Substitutions in a minibinder against 2-dehydro-3-deoxyphosphogluconate aldolase

The starting design is a 63-residue minibinder that lays two helices against 2-dehydro-3-deoxyphosphogluconate aldolase from Actinomycetes. All structures and binding effects described here are predicted by computation, not measured.

Target sequence: MVTRLEPGDRVRSTRIVAIVRDRTGVHLRAACDTLLEAGVSVLEVTTNTPGAAGVVADLIAAGATEVGMGTVRTVEHVRQAADAGASFIVTPTVSLPVGLAAQEAGMRWYPGAATPTEIETAWTAGATAVKVFPAGVLGGVRFIREVRAPLDDIPLIPTGGVRIDDIADYLATGALAVGMGSPLLGDAVASGDLKGLRVRAEAALAAVREATP

Starting design: MVTYAQLQQLEAARDEVRQELREADRSGSKASKRERKTTARLLKILERYARAYAAELERQARS

The predicted pose of the binder on its target:
């Protein structure tokens, strides 16, 4: 039996997982650097973003501690993440072979799940925490509150449509963190609007601080 | 509780990686050698879990 890996210190303190996904990847490194400089220090770079594994490796080499790869679907993706030095992987579904392989290689596993059954399946399989996706479509904060009532021992990361204005309410449910894609990133990877990205990153962290007096 | 569906996923992943590693061994480059080493490590993990899940299913069937 695999021993479950615990969530890292950065996800527990900053409570945001930034999801960096872009078809072009043009400003990928600069967007990641901007997030880190602002204090958003848990980064998930998706496998379908051009240059993802290389940027993850470079960030790790530069001292980042909680950078992982998202949209990990195959054992080859696990190999890429392992070789990049990723600290975690995100699977879009509960994929047992991928998750177990990653965990034994020393990477935390955050599977995506929607329903209470899928959430418990992921947890029982050894997940570090479970990404609830797509949270906004499923009912948002209310859905998370309802799911946590019988499953309050499972750390959740609501993901999908989480806006900066929603952060405090999601965290008040007892969620470990929130996963944030385009409401945080906007088009910054494609456009290079790093100033807008920094403003949103700072606002998101301010919302986290206000949720945790 | 281990299920047969979980064992099937592990066995399918194991078999796919075995085939990928046999194909990679034919290429021989240094970059390919590092990638093959990591792939071989992942294969050993999948083999171990497939055996563990098969054994647990047998134990559950006898209880």
């Amino acid at each position: 039996m695999v021993t479950r890996l615990e969530p890292g210190d950065r996800v527990r303190s900053t409570r945001i997982v930034a999801i960096v996904r872009d078809r072009t990847g043009v400003h990928l490194r600069a967007a990641c650097d901007t997030l880190l400089e602002a204090g958003v220090s848990v980064l998930e770079v998706t496998t379908n973003t051009p240059g993802a594994a290389g940027v993850v490796a470079d960030l790790i080499a530069a001292g980042a501690t909680e950078v992982g790869m998202g949209t990990v679907r195959t054992v080859e993706h696990v190999r890429q993440a392992a070789d990049a030095g990723a600290s975690f992987i995100v699977t879009p579904t509960v994929s047992l072979p991928v998750g177990l392989a990653a965990q034994e290689a020393g990477m935390r596993w955050y599977p995506g799940a929607a329903t209470p059954t899928e959430i418990e399946t992921a947890w029982t399989a050894g997940a570090t925490a479970v990404k609830v996706f797509p949270a906004g479509v499923l009912g948002g904060v209310r859905f998370i509150r309802e799911v946590r009532a019988p499953l309050d021992d499972i750390p959740l990361i609501p993901t999908g449509g989480v806006r900066i204005d929603d952060i405090a309410d999601y965290l008040a449910t007892g969620a470990l963190a929130v996963g944030m894609g385009s409401p945080l990133l906007g088009d910054a990877v494609a456009s290079g609007d790093l100033k807008g990205l920094r403003v949103r990153a700072e606002a998101a962290l301010a919302a986290v601080r206000e949720a945790t007096p | 509780m281990v299920t047969y569906a979980q064992l099937q996923q592990l066995e399918a992943a194991r078999d796919e990686v075995r085939q990928e590693l046999r194909e990679a061994d034919r290429s021989g480059s240094k970059a390919s050698k590092r990638e093959r080493k990591t792939t071989a490590r992942l294969l050993k993990i999948l083999e171990r879990y497939a055996r563990a899940y098969a054994a647990e299913l047998e134990r559950q069937a006898r209880s």

On the binder's first helix, Q6, Q9, L10 and A13 cover target L96 and P97, while V17 meets target V75. On the second, L42 sits against target V75, V78 and R79, L46 against target P97, and Y49 and Y53 against target L100. Polar contacts link binder R34 and T38 to target D83, binder E35 to target R79, and binder R48 and Y49 to target E104. Each candidate carries substitutions in the binder and is compared with the working design, the best one up to that point.

Q6->R + E35->D + L46->D gives a large predicted loss. The binder adopts a different pose, with D35 against target V137 and D46 hydrogen bonding to target T115 and T117. The original contacts of these positions with target L96, R79 and P97 are gone. A charge in place of the leucine beside P97 is a plausible cause, though the substitutions are not tested separately.

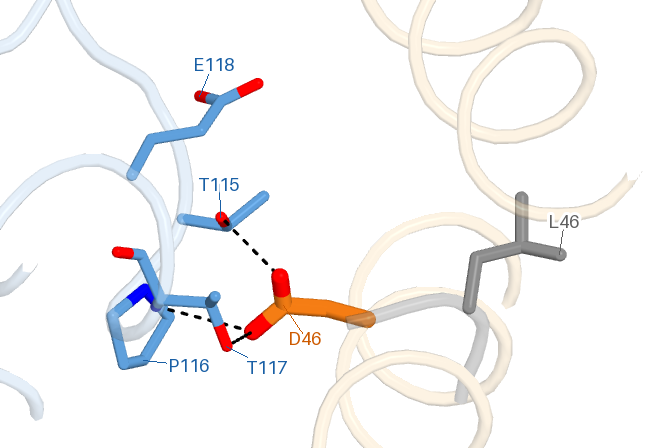
L46->D near target T115, P116, T117 and E118, with the old binder laid onto the new pose; in the close-ups, old side chains are gray, new ones orange and target residues blue. In every panel, a dashed line is a polar contact in that particular model; some don't hold up in repeat predictions, and the text doesn't count them.

With Q9->R + L46->H, predicted affinity decreases sharply. Both original residues rest on target P97, and the candidate has no reliable placement on the target. Proline's ring offers a nonpolar surface, which probably suits leucine better than the more polar histidine, although the new arginine may also contribute.

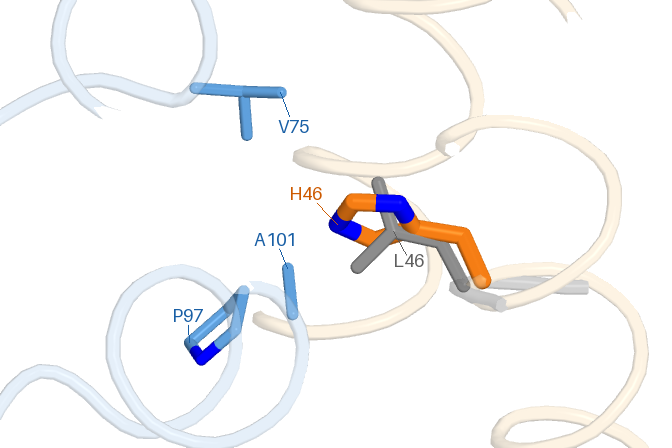
L46->H with target V75, P97 and A101, the candidate laid onto the earlier pose.

L10->K + A13->R is predicted to be very damaging. Binder L10 covers target L96 and P97, and A13 also touches P97. The new binding mode is uncertain, but long, charged side chains would be costly to bury against this hydrophobic patch.

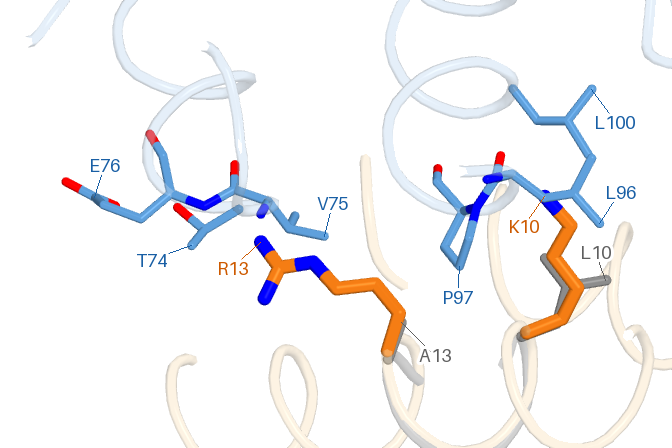
A13->R + L10->K with target T74, V75, E76, L96, P97 and L100, the candidate laid onto the earlier pose.

The predicted effect of Q9->F + L46->S is strongly negative. Both positions again border target P97, and no dependable complex emerges. Serine removes most of the leucine's nonpolar bulk, and an aromatic ring at position 9 evidently does not compensate and may itself fit poorly.

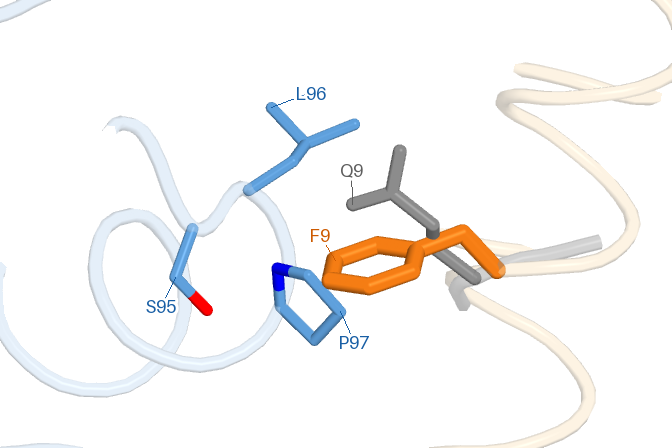
Q9->F with target S95, L96 and P97, the candidate laid onto the earlier pose.

L10->I + T38->S + Y49->H also brings a large predicted loss. The substitutions look mild, but they alter the contacts with target L96 and P97 (position 10), R79 and D83 (position 38), and V2, L100 and E104 (position 49) all at once. The pose becomes uncertain, so the loss cannot be traced to any one site.

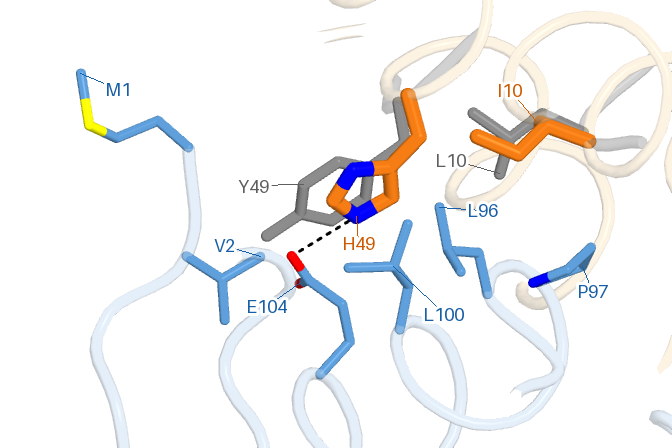
Y49->H + L10->I with target M1, V2, L96, P97, L100 and E104.

Predicted affinity increases with S32->T + A50->V. Neither position, 32 in the loop or 50 in the second helix, touches the target consistently before or after, so direct contacts do not explain the gain. The slightly larger side chains might act through the binder's own fold. Both substitutions enter the working design.

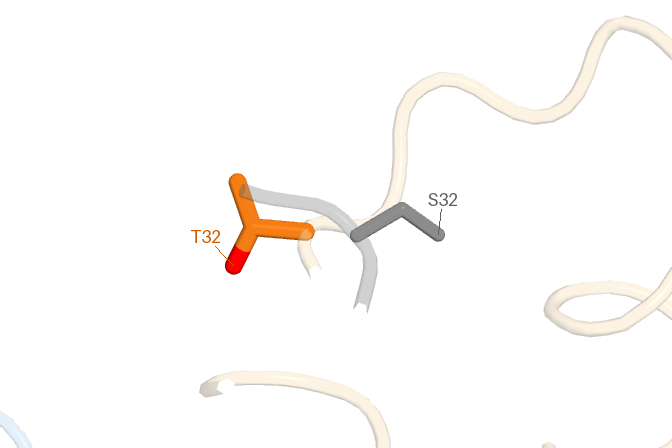
S32->T, with no target residue close enough to be drawn.

For Q6->M + E35->Q, the result is a large predicted loss. Methionine keeps the contact with target L96, and binder E56 now reaches target M1. Glutamine still lies against target R79 but, being neutral, gives up the glutamate's salt bridge. That is the most visible change, though this pair cannot show that it causes the loss.

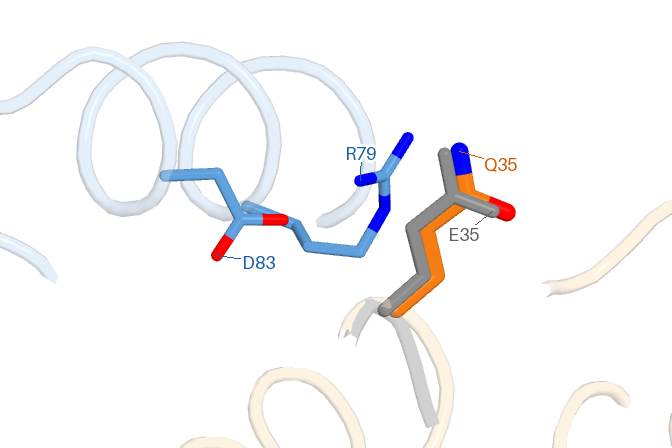
E35->Q with target R79 and D83.

A13->G + A24->L + Y49->K is predicted to be severely damaging. In the working design, A13 touches target P97, A24 has no regular target partner, and Y49 lies over target M1, L100 and E104. The candidate cannot be placed with confidence. Lysine could in principle pair with E104, but it lacks a flat ring to cover L100, which may matter more.

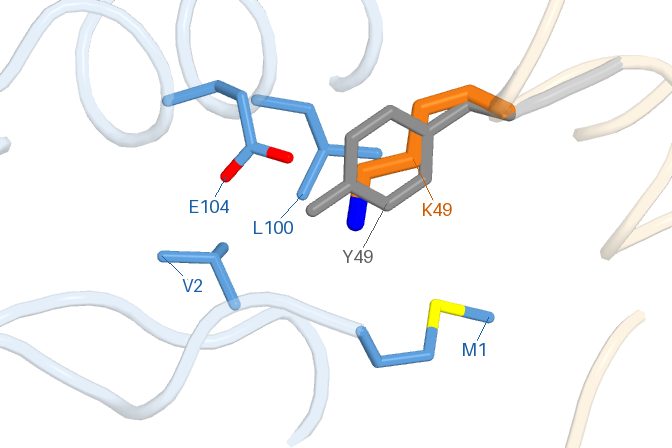
Y49->K with target M1, V2, L100 and E104, the candidate laid onto the earlier pose.

Predicted affinity decreases steeply with L10->F + R41->Q + I45->V. The original residues contact target L96 and P97, A105, and E104 respectively, and the new arrangement is unresolved. Phenylalanine may crowd the first site, while the shorter glutamine and valine may fall short of their partners.

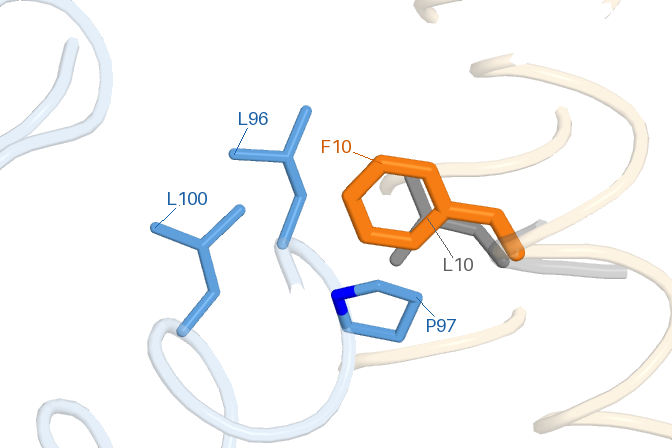
L10->F with target L96, P97 and L100.

R34->K + Y49->F is predicted to be tolerated, with little net change. Lysine loses the salt bridge to target D83 but keeps the hydrogen bond to its backbone. Phenylalanine stays on target L100 and trades M1 and E104 for V2, while binder E56 picks up target M1. This suggests that the ring matters more than the hydroxyl at position 49. The working design stays as it is.

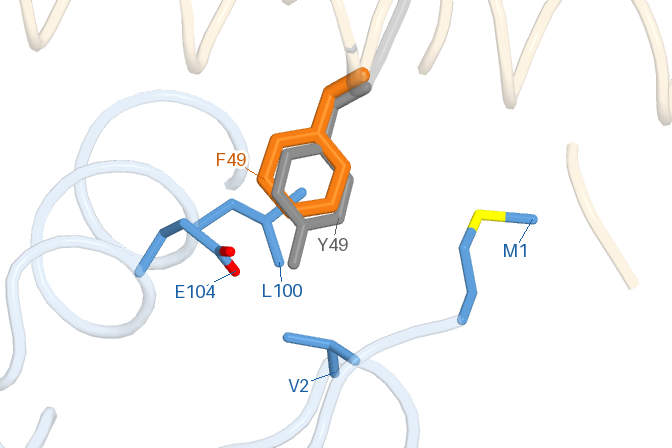
Y49->F with target M1, V2, L100 and E104.

A13->H + E35->P has a strongly negative predicted effect. It replaces the small residue beside target P97 and the salt-bridge partner of target R79, and leaves no trustworthy pose. Histidine may be too bulky for the gap, and proline, which has no backbone amide hydrogen, may distort the second helix.

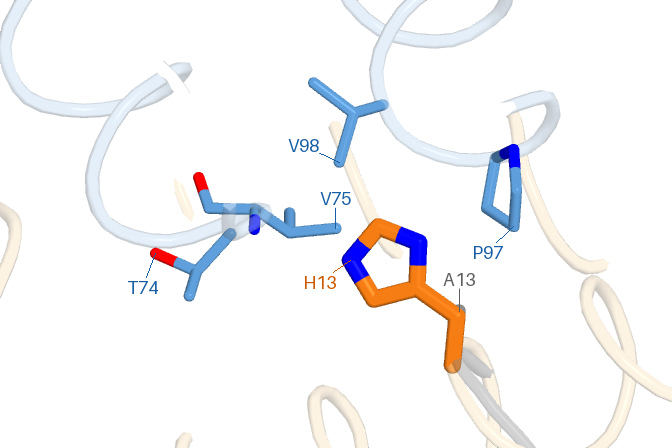
A13->H with target T74, V75, P97 and V98, the candidate laid onto the earlier pose.

E20->L + E35->Q + A52->E yields a predicted gain. Binder E20 sits close to target E76, and leucine removes that pairing of like charges while only grazing E76. Position 52 loosens its contact with target M1, and binder R41 gains a hydrogen bond to the backbone of target E104. Q35 again touches target R79 without a salt bridge, so that bridge is dispensable here. Relief of repulsion is a reasonable but unproven explanation, and all three substitutions are carried forward.

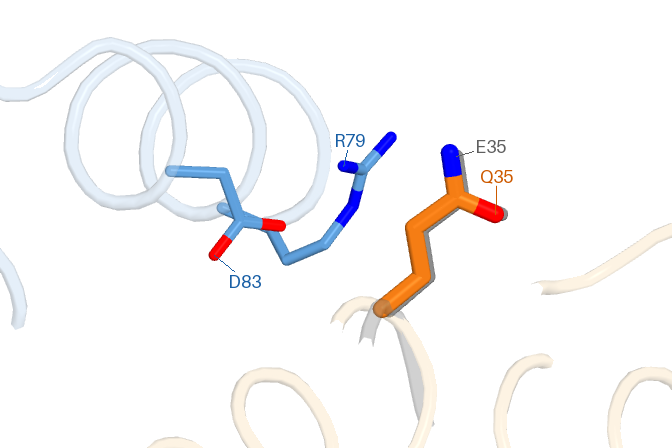
E35->Q with target R79 and D83.

A13->G + V17->A is predicted to be advantageous. The smaller residues only brush the target, G13 at V75 and P97 and A17 at V75. Meanwhile, binder Q9 exchanges its contact with target P97 for a hydrogen bond to the backbone of L96, and binder E16 meets target T74 and hydrogen bonds to the backbone of V75. Binder L46 loses a contact with target V75, and Y53 one with target L96. Less bulk may let the first helix settle where it can reach the target's backbone. The pair joins the working design, which also shows that G13, part of an earlier loss, can be accommodated.

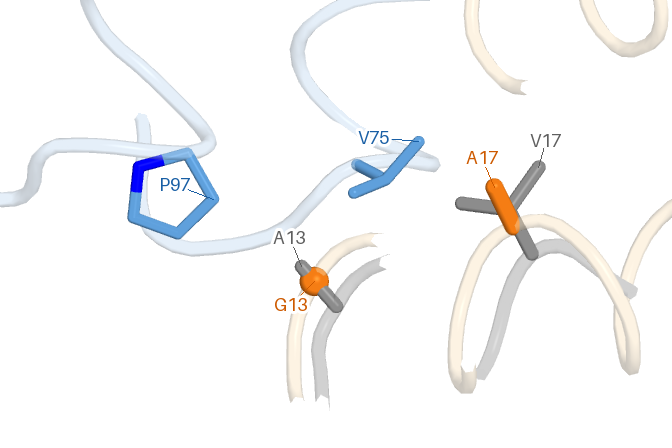
A13->G + V17->A with target V75 and P97.

A large predicted loss follows L10->A + A17->V + R34->L. Alanine strips away most of the side chain covering target L96 and P97, valine restores bulk near target V75, and leucine puts a nonpolar group beside target D83. Any of these could contribute, and the modelled complex is too uncertain to tell them apart.

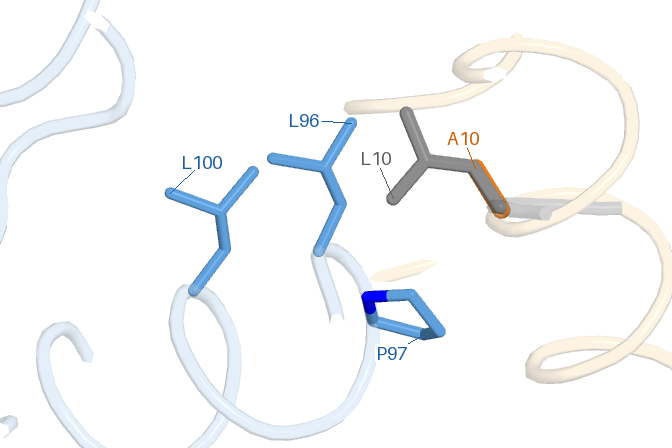
L10->A with target L96, P97 and L100, the candidate laid onto the earlier pose.

With L10->Q + R34->I + T39->Q, predicted affinity again decreases heavily. Binder T39 makes only a glancing contact with target R79, whereas L10 rests on target L96 and P97 and R34 on target D83. No convincing pose is found. A polar amide on the hydrophobic patch and a hydrophobic residue beside the acid both look like mismatches.

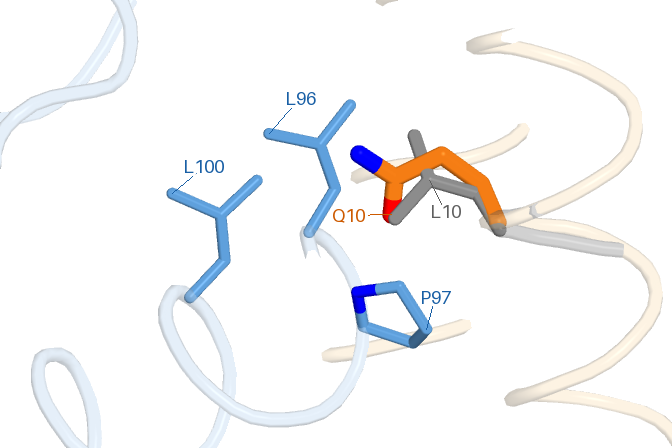
L10->Q with target L96, P97 and L100, the candidate laid onto the earlier pose.

The predicted effect of L10->I + Y49->H is about neutral. Isoleucine keeps target L96 and touches L100 instead of P97. Histidine, like the tyrosine in the working design, lies on target L100 and hydrogen bonds to E104. The earlier loss with this pair included T38->S, which casts suspicion on that substitution, although the rest of the binder has also changed since. The pair is not adopted.

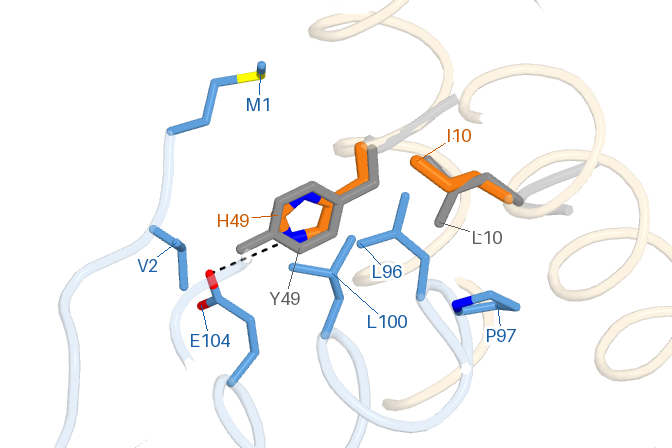
Y49->H + L10->I with target M1, V2, L96, P97, L100 and E104.

Q6->M + Y49->F leaves predicted affinity essentially unchanged. Methionine contacts target L96 as glutamine does. Phenylalanine gives up the hydrogen bond to target E104 but keeps L100 and adds V2. Since M6 and Q35 coexist here without penalty, their earlier loss appears to depend on the surrounding sequence. Neither substitution is kept.

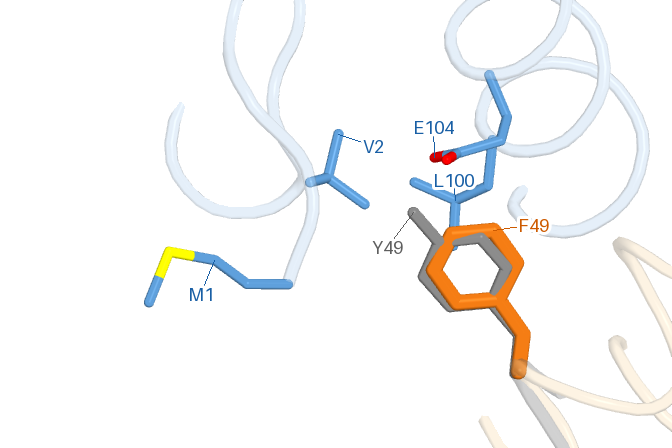
Y49->F with target M1, V2, L100 and E104.

A5->Q + R34->K is predicted to be tolerated, without a clear benefit. Position 5 has no lasting target contact in either form. Lysine keeps the contact with target D83 and adds a hydrogen bond to its backbone, and binder Y53 regains target L96. Either long, basic residue seems to serve at position 34, and the working design is retained.

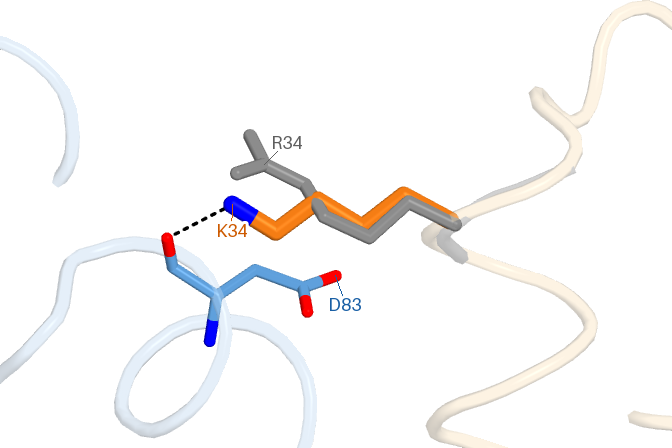
R34->K with target D83.

The best design overall carries A13->G + V17->A + E20->L + S32->T + E35->Q + A50->V + A52->E. It shows a large predicted gain over the start, and its interface is modelled with confidence.

Final design: MVTYAQLQQLEAGRDEARQLLREADRSGSKATKRQRKTTARLLKILERYVREYAAELERQARS

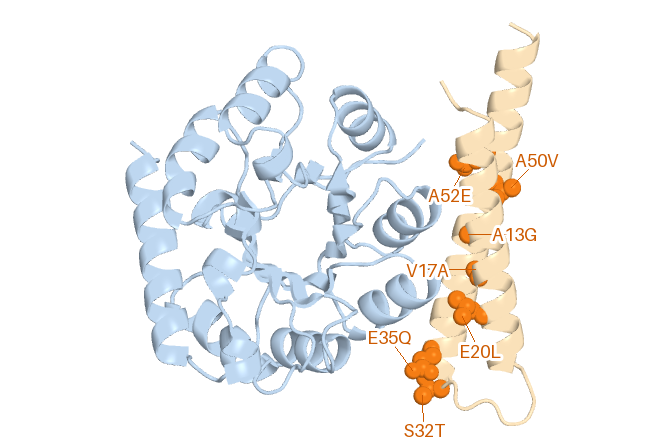
The whole final complex, with the target pale blue, the binder pale orange and side chains that differ from the start as orange spheres.

The predictions favor a hydrophobic center, with binder L10 on target L96 and P97, L46 on target P97 and A101, and L42 on target V75, V78 and R79. Position 10 can accept isoleucine. Position 49 appears to need a ring over target L100, with tyrosine, phenylalanine and histidine all workable. Small residues at 13 and 17 are favored as a pair, alongside hydrogen bonds from binder Q9 and E16 to the target's backbone. Around this center, the predictions favor arginine or lysine at 34 and threonine at 38 facing target D83, and an uncharged residue at 20 near target E76. The best design also keeps binder R41, I45 and R48 along target E104.

The choices to avoid are polar or charged residues at 10 and 46, a much larger or smaller residue at 10, bulk at 13, lysine at 49, aliphatic residues at 34 and proline at 35. Each appears only in combination with other substitutions, so these cautions are inferences from the predicted losses.